# Side-chain changes in an antibody Fv against an AraC-type regulator

The target was an AraC-type transcriptional regulator sequence from Pseudomonadota: SNAGSQPKLTEAVSLMEANIEEPLSTDDIAYYVGVSRRQLERLFKQYLGTVPSKYYLELRLNRARQLLQQTSKSIVQIGLACGFSSGPHFSSTYRNHFNITPREERAQRAQPG

The starting antibody Fv was: VH: QVQLVQSGAEVKKPGSSVKVSCKASGGSLSDFFVSWVRQAPGQGLEWMGWIDPDDGDTNYAQKFQGRVIITADESSNTAYMELNSLKSEDTAVYYCAKVDIDSDNDGDIGLRLIFTIWGQGTMVTVSS VL: DIVLTQTPLSLPVSLGDQASISCRSSQSLLDILGYDNLHWYLQKPGQSPKLLIYKASNRLSGVPDRFSGSGSGTDFTLKISRVEAEDLGVYFCSQRTYILPYTFGAGTKLELK

The site was mostly helical. VH CDR-H2 faced target Arg42, Lys45 and Gln46, CDR-H3 crossed the Gly49–Thr50 loop toward Lys54 and Glu58, and VL CDR-L1 lay against Tyr55 and Leu59. Antibody residues carry a VH or VL label, all others belong to the target, and numbering is sequential along each chain.

All structures and binding outcomes here were predicted, with no experimental measurements behind them. Each step was compared with the baseline, the best design up to that point.

## 1. VH Ile101 to Leu

Introduced into the starting design, VH Ile101 to Leu produced a predicted loss in binding. In CDR-H3, the isoleucine had packed against Lys45 and Gly49, whereas leucine reached only Gly49. Moving the side-chain branch probably cost the contact with the lysine, and a new hydrogen bond from VH Arg112 to the Leu48 backbone did not compensate.

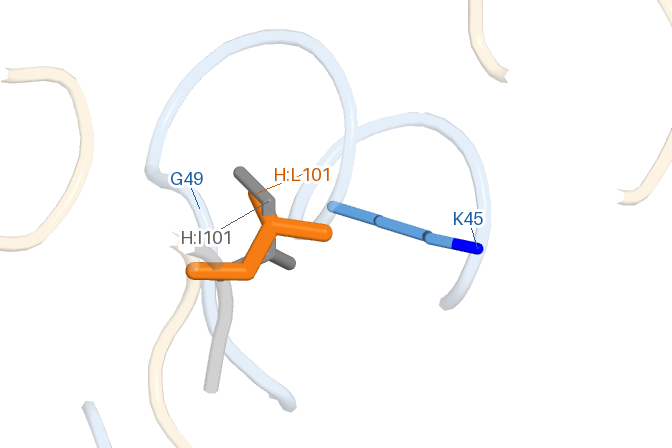
VH Ile101 to Leu near Lys45 and Gly49, with the old side chain gray, the new one orange and target residues blue. In every panel, a dashed line is a polar contact in that particular model; the text counts only contacts that most of the models share.

## 2. VH Asp57 to Asn

The VH Asp57 to Asn variant's predicted engagement with the target intensified, and it became the baseline. The aspartate had formed a salt bridge with Arg42, while asparagine only grazed Arg42 and Gln46. Those contacts do not explain a gain. Possibly the change relieved charge crowding in the acidic CDR-H2, where VH Asp55 also served Arg42.

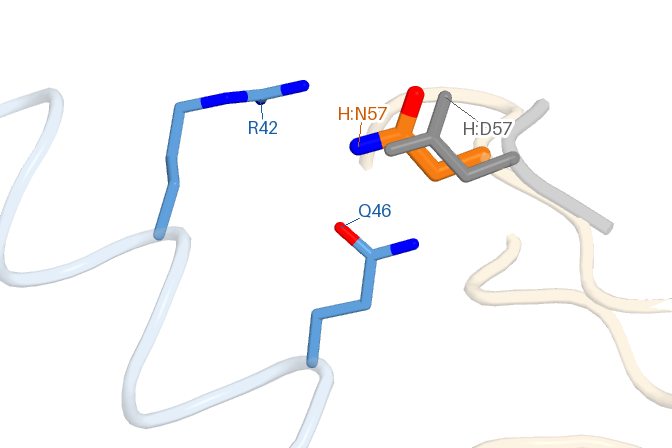
VH Asp57 to Asn near Arg42 and Gln46.

## 3. VH Ile109 to Tyr and VH Arg112 to Lys

The computed outcome of VH Ile109 to Tyr with VH Arg112 to Lys was a large loss. The isoleucine had no stable contact in this baseline, but the arginine had packed on Gly49 and Thr50 and paired with Glu58. The variant could not be placed reliably, and the two changes' effects could not be separated.

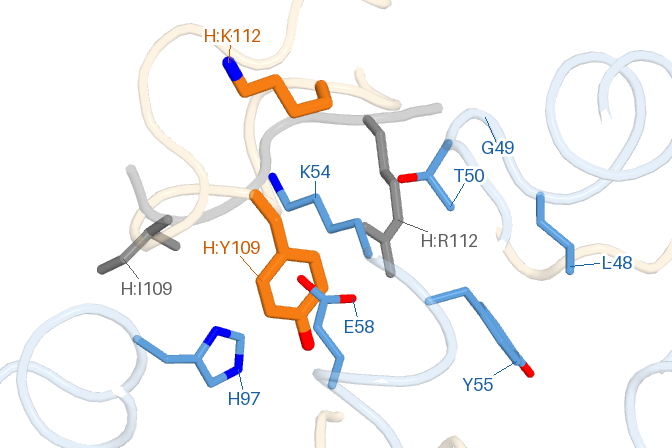
VH Ile109 to Tyr and VH Arg112 to Lys, overlaid on the earlier pose near Gly49, Thr50, Glu58 and His97.

## 4. VH Asp54 to Glu and VH Ile101 to Tyr

Together, VH Asp54 to Glu and VH Ile101 to Tyr appeared beneficial to predicted binding, and both were carried forward. Glutamate kept the salt bridge to Lys45, and tyrosine kept the packing on Lys45 and Gly49. Hydrogen bonds appeared from VH Asn59 to Tyr47 and from VH Asn105 to Ser53 and the Lys54 backbone. The larger side chains may have seated the loops better, though neither could be credited alone.

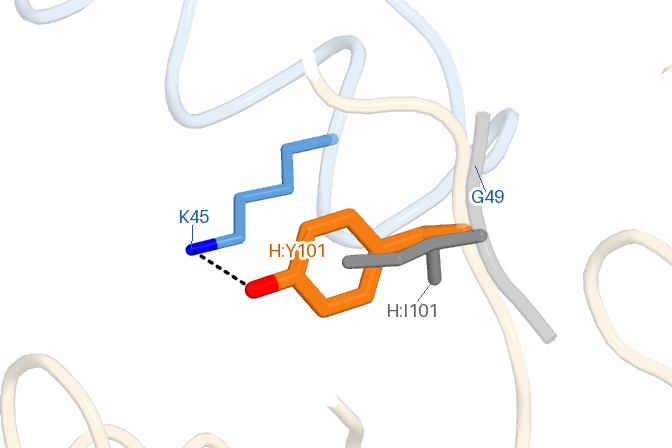
VH Ile101 to Tyr near Lys45 and Gly49.

## 5. VH Arg112 to His

With VH Arg112 to His in place, predicted binding was far weaker than for the baseline. Arginine had lain across Gly49 and Thr50 and reached Glu58, despite the like charge of nearby Lys54. The variant gave no dependable pose. Histidine, shorter and mostly uncharged, probably could not replace that salt bridge.

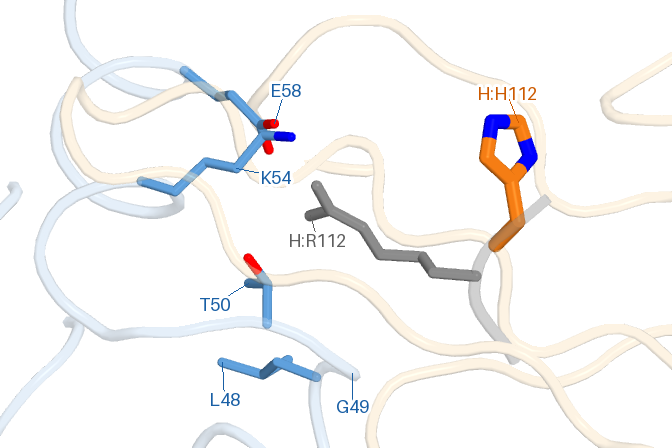
VH Arg112 to His, overlaid on the earlier pose near Gly49, Thr50, Lys54 and Glu58.

## 6. VL Leu33 to Val

VL Leu33 to Val seemed to hurt modelled binding badly. This CDR-L1 leucine had packed against Tyr55, Glu58 and Leu59 on a target helix. The variant's position was uncertain, but the shorter, β-branched valine plausibly fitted that surface poorly.

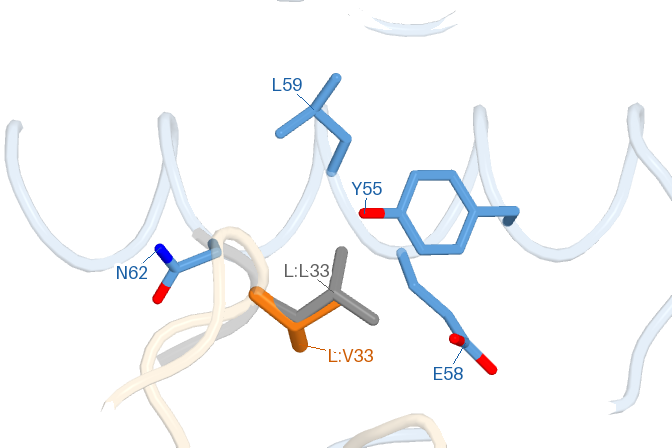
VL Leu33 to Val, overlaid on the earlier pose near Tyr55, Glu58, Leu59 and Asn62.

## 7. VH Ser103 to Tyr and VL Leu100 to Trp

Introduced into the baseline, VH Ser103 to Tyr and VL Leu100 to Trp produced a large predicted loss. The serine had brushed Val51, and the leucine had packed on Ala3 and Tyr47. No convincing complex emerged. Either bulky ring might have crowded the interface.

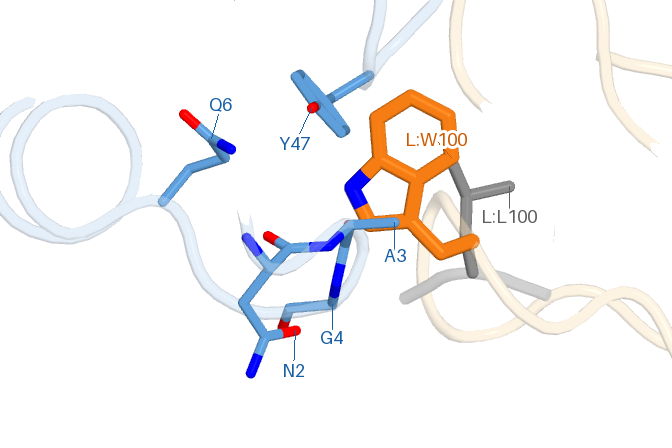
VL Leu100 to Trp, overlaid on the earlier pose near Ala3 and Tyr47.

## 8. VH Tyr101 to Leu

The VH Tyr101 to Leu variant's modelled engagement faded. As in step 1, leucine touched Gly49 but missed Lys45. VH Asn105 and VH Gly107 also lost their hydrogen bonds to the Ser53–Lys54 segment, although VL Tyr98 gained one to Tyr55. The repeated result suggested that this position needed to reach Lys45.

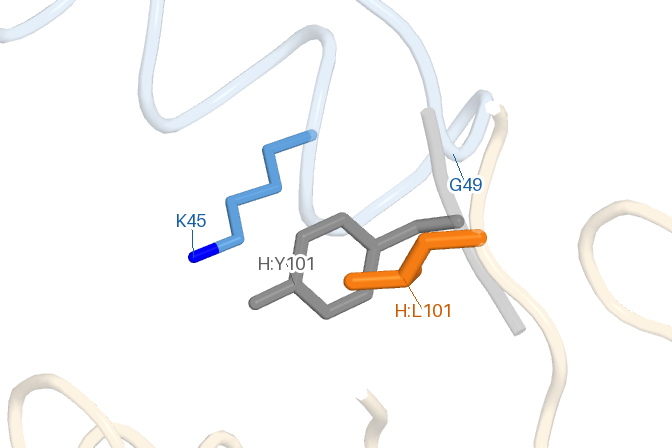
VH Tyr101 to Leu near Lys45 and Gly49.

## 9. VL Arg96 to His

The predicted outcome of VL Arg96 to His was a severe loss. From CDR-L3, the arginine had hydrogen-bonded to the Gln46 backbone. The variant had no trustworthy pose, and histidine was probably too short to make that bond.

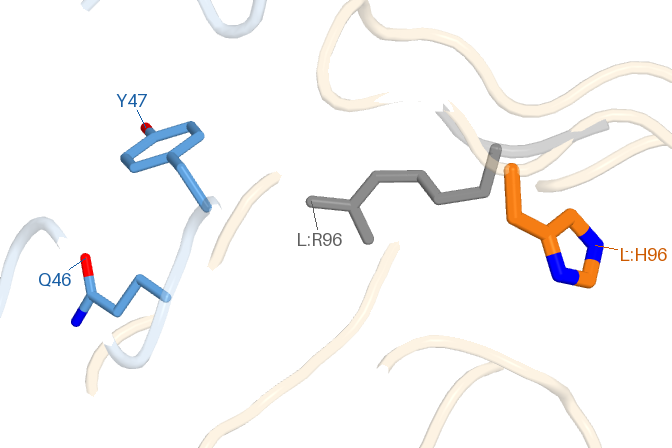
VL Arg96 to His, overlaid on the earlier pose near Gln46 and Tyr47.

## 10. VL Ile32 to Leu

VL Ile32 to Leu appeared beneficial to computed binding and entered the baseline. Leucine retained the packing on Glu17 and the backbone hydrogen bond to Asn62, but gave up isoleucine's contacts with Tyr55 and Leu59. The contacts alone did not account for the gain.

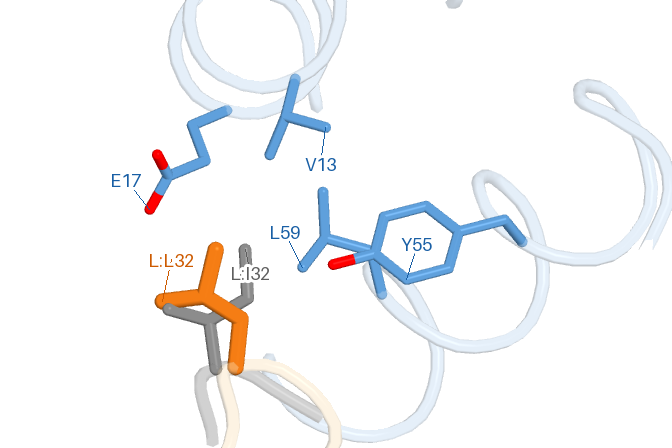
VL Ile32 to Leu near Val13, Glu17, Tyr55 and Leu59.

## 11. VH Asn57 to Gln

With VH Asn57 to Gln in place, predicted binding was about the same as for the baseline, so asparagine stayed. The longer glutamine packed on and hydrogen-bonded to Gln46, which asparagine had only skimmed. Taken with step 2, this suggested that neutrality mattered more here than direct contact.

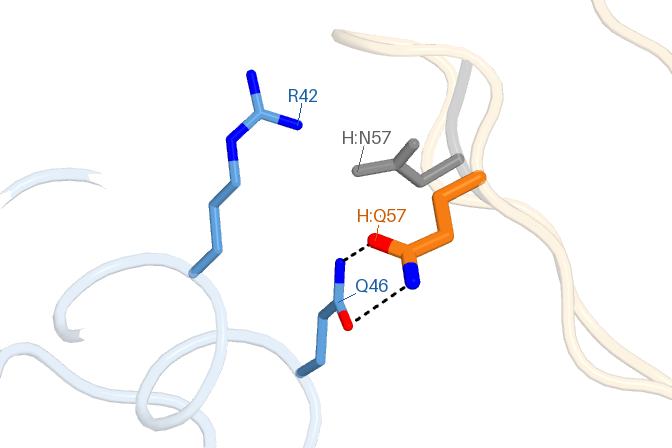
VH Asn57 to Gln near Arg42 and Gln46.

## 12. VH Leu113 to Tyr

VH Leu113 to Tyr seemed to hurt predicted binding greatly. Leucine had packed on Leu48 and Gly49. Tyrosine kept these contacts, added Tyr47, and hydrogen-bonded to the backbone of Lys45, Gln46 and Gly49. However, VH Trp50 lost Gln46, VH Asn59 lost Tyr47, and VL Leu32 lost Glu17. The ring apparently made room for itself at the expense of the wider interface.

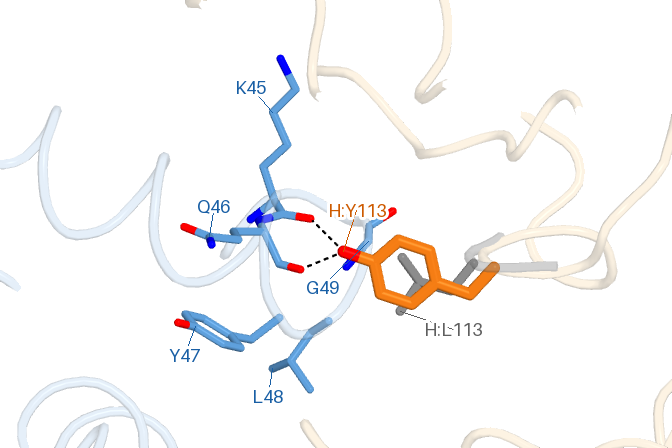
VH Leu113 to Tyr beside the segment from Lys45 to Gly49.

## 13. VL Tyr35 to Glu

Introduced into the baseline, VL Tyr35 to Glu produced a large computed loss. Tyrosine had hydrogen-bonded to His97, whereas glutamate found no lasting partner. The pose shifted, and the CDR-H3 hydrogen bonds to Ser53 and Lys54 disappeared, suggesting that the tyrosine had helped orient the Fv.

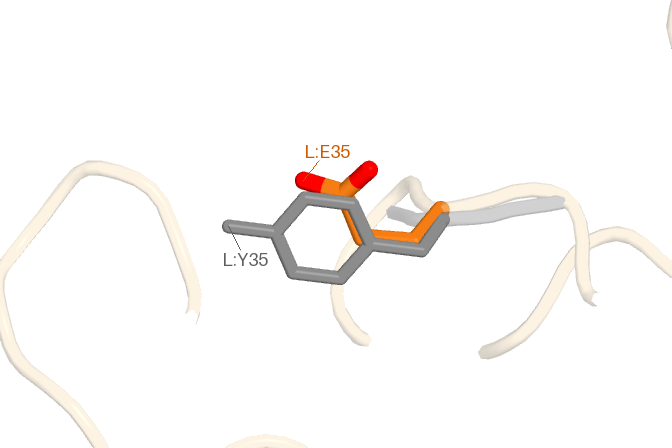
VL Tyr35 to Glu, with the old binder overlaid on the new pose and no target residue near enough to draw.

## 14. VH Ile109 to Thr and VL Leu33 to Phe

With VH Ile109 to Thr and VL Leu33 to Phe, predicted engagement faded sharply. The isoleucine had by now packed on Glu58 and His97, and threonine held neither. Phenylalanine kept leucine's partners and added Asn62. CDR-H3 traded its bonds to Ser53 and Lys54 for different ones to Lys54, and VH Asp108 approached the like-charged Glu58. Either change could have caused this rearrangement.

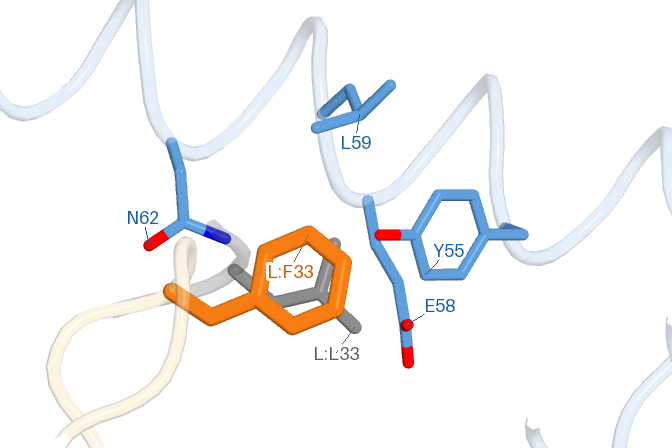
VL Leu33 to Phe near Tyr55, Glu58, Leu59 and Asn62.

## 15. VH Phe33 to Ser

The modelled outcome of VH Phe33 to Ser was a loss. The CDR-H1 ring had packed on Lys45, while serine made no persistent contact, and hydrogen bonds from VL Arg96 and CDR-H3 were reshuffled. Serine probably offered too little nonpolar surface for the lysine's hydrocarbon chain.

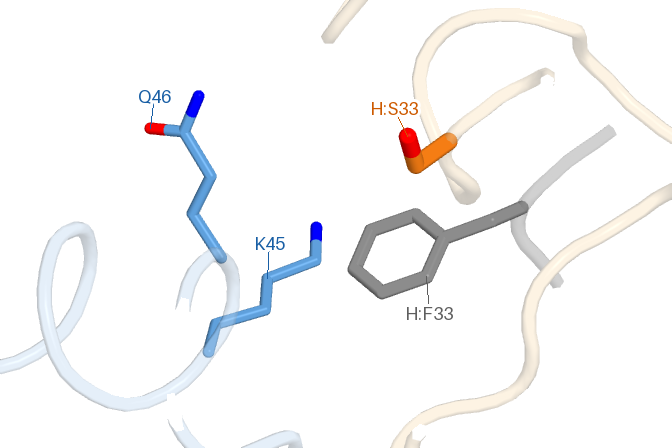
VH Phe33 to Ser near Lys45 and Gln46.

## 16. VH Phe33 to Tyr

VH Phe33 to Tyr appeared detrimental to predicted binding. Tyrosine retained the Lys45 packing, added Gln46, and hydrogen-bonded to the backbone of both. These contacts did not explain the loss, though stripping water from the hydroxyl may have cost more than its bonds returned.

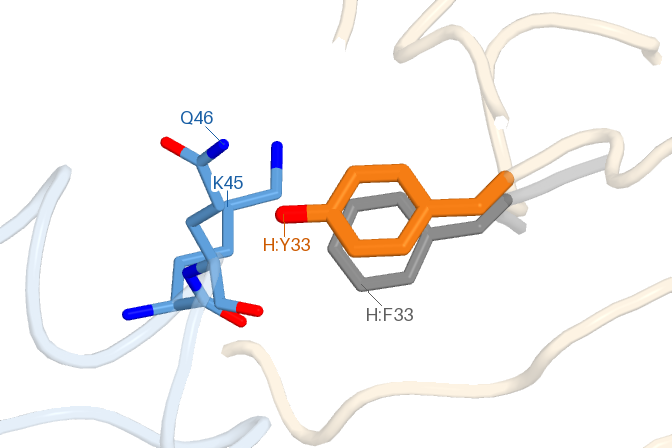
VH Phe33 to Tyr near Lys45 and Gln46.

## 17. VH Asp102 to Pro and VL Leu33 to Met

With VH Asp102 to Pro and VL Leu33 to Met in place, computed binding was far weaker than for the baseline. Aspartate had made a backbone-to-backbone hydrogen bond with Gly49, packed on Thr50 and paired with Lys54. Proline, lacking both charge and an amide hydrogen, merely brushed Gly49. Methionine kept leucine's contacts and added Asn62, while VH Asn105 and VH Gly107 lost their bonds to the Ser53–Lys54 segment. Proline was a plausible cause, but was not tested alone.

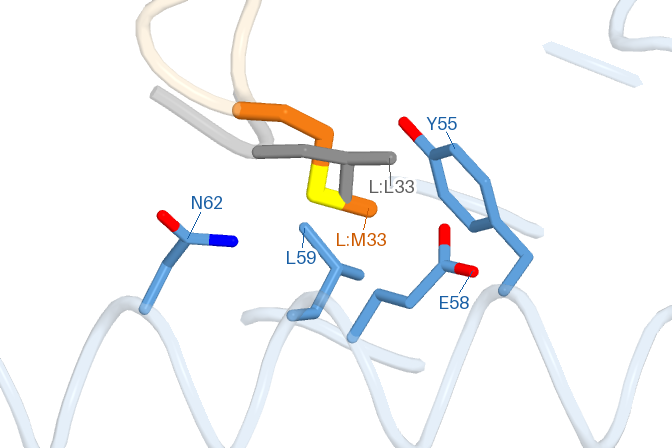
VL Leu33 to Met near Tyr55, Glu58, Leu59 and Asn62.

## The final design and the target's preferences

The best design came from step 10 and combined VH Asp54 to Glu, VH Asp57 to Asn, VH Ile101 to Tyr and VL Ile32 to Leu. Its interface was modelled with confidence, and its predicted binding was far better than the starting design's.

Its sequence was: VH: QVQLVQSGAEVKKPGSSVKVSCKASGGSLSDFFVSWVRQAPGQGLEWMGWIDPEDGNTNYAQKFQGRVIITADESSNTAYMELNSLKSEDTAVYYCAKVDYDSDNDGDIGLRLIFTIWGQGTMVTVSS VL: DIVLTQTPLSLPVSLGDQASISCRSSQSLLDLLGYDNLHWYLQKPGQSPKLLIYKASNRLSGVPDRFSGSGSGTDFTLKISRVEAEDLGVYFCSQRTYILPYTFGAGTKLELK

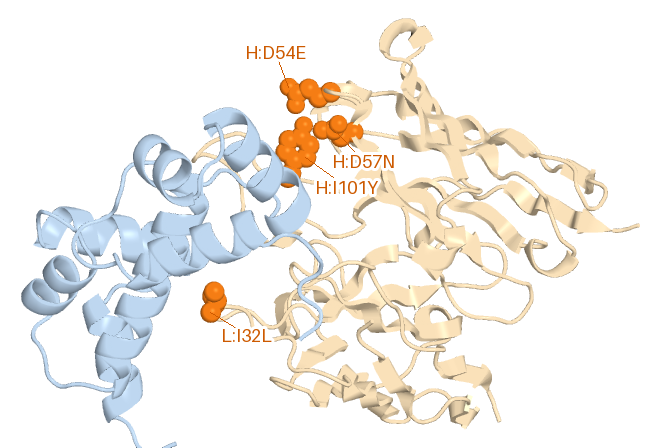
The final complex, with the target pale blue, the Fv pale orange and side chains differing from the start as orange spheres.

The predictions favored acidic residues at VH 52, 54 and 55 facing Lys45 and Arg42, with a neutral amide at VH 57. Lys45 also took nonpolar packing from VH Phe33 and VH Tyr101. Along the Leu48–Thr50 segment, the favored design used VH Leu113 for packing, VH Asp102 to pair with Lys54, and VH Arg112 to reach Glu58. On the light chain, the models preferred VL Leu32 at Glu17, VL Leu33 against Tyr55 and Leu59, VL Tyr35 at His97, and VL Arg96 at the Gln46 backbone.

They disfavored histidine in place of either arginine, leucine at VH 101, serine or tyrosine at VH 33, tyrosine at VH 113, valine at VL 33 and glutamate at VL 35. Extra local contacts were no assurance of better predicted binding, especially when they came with losses elsewhere in the interface.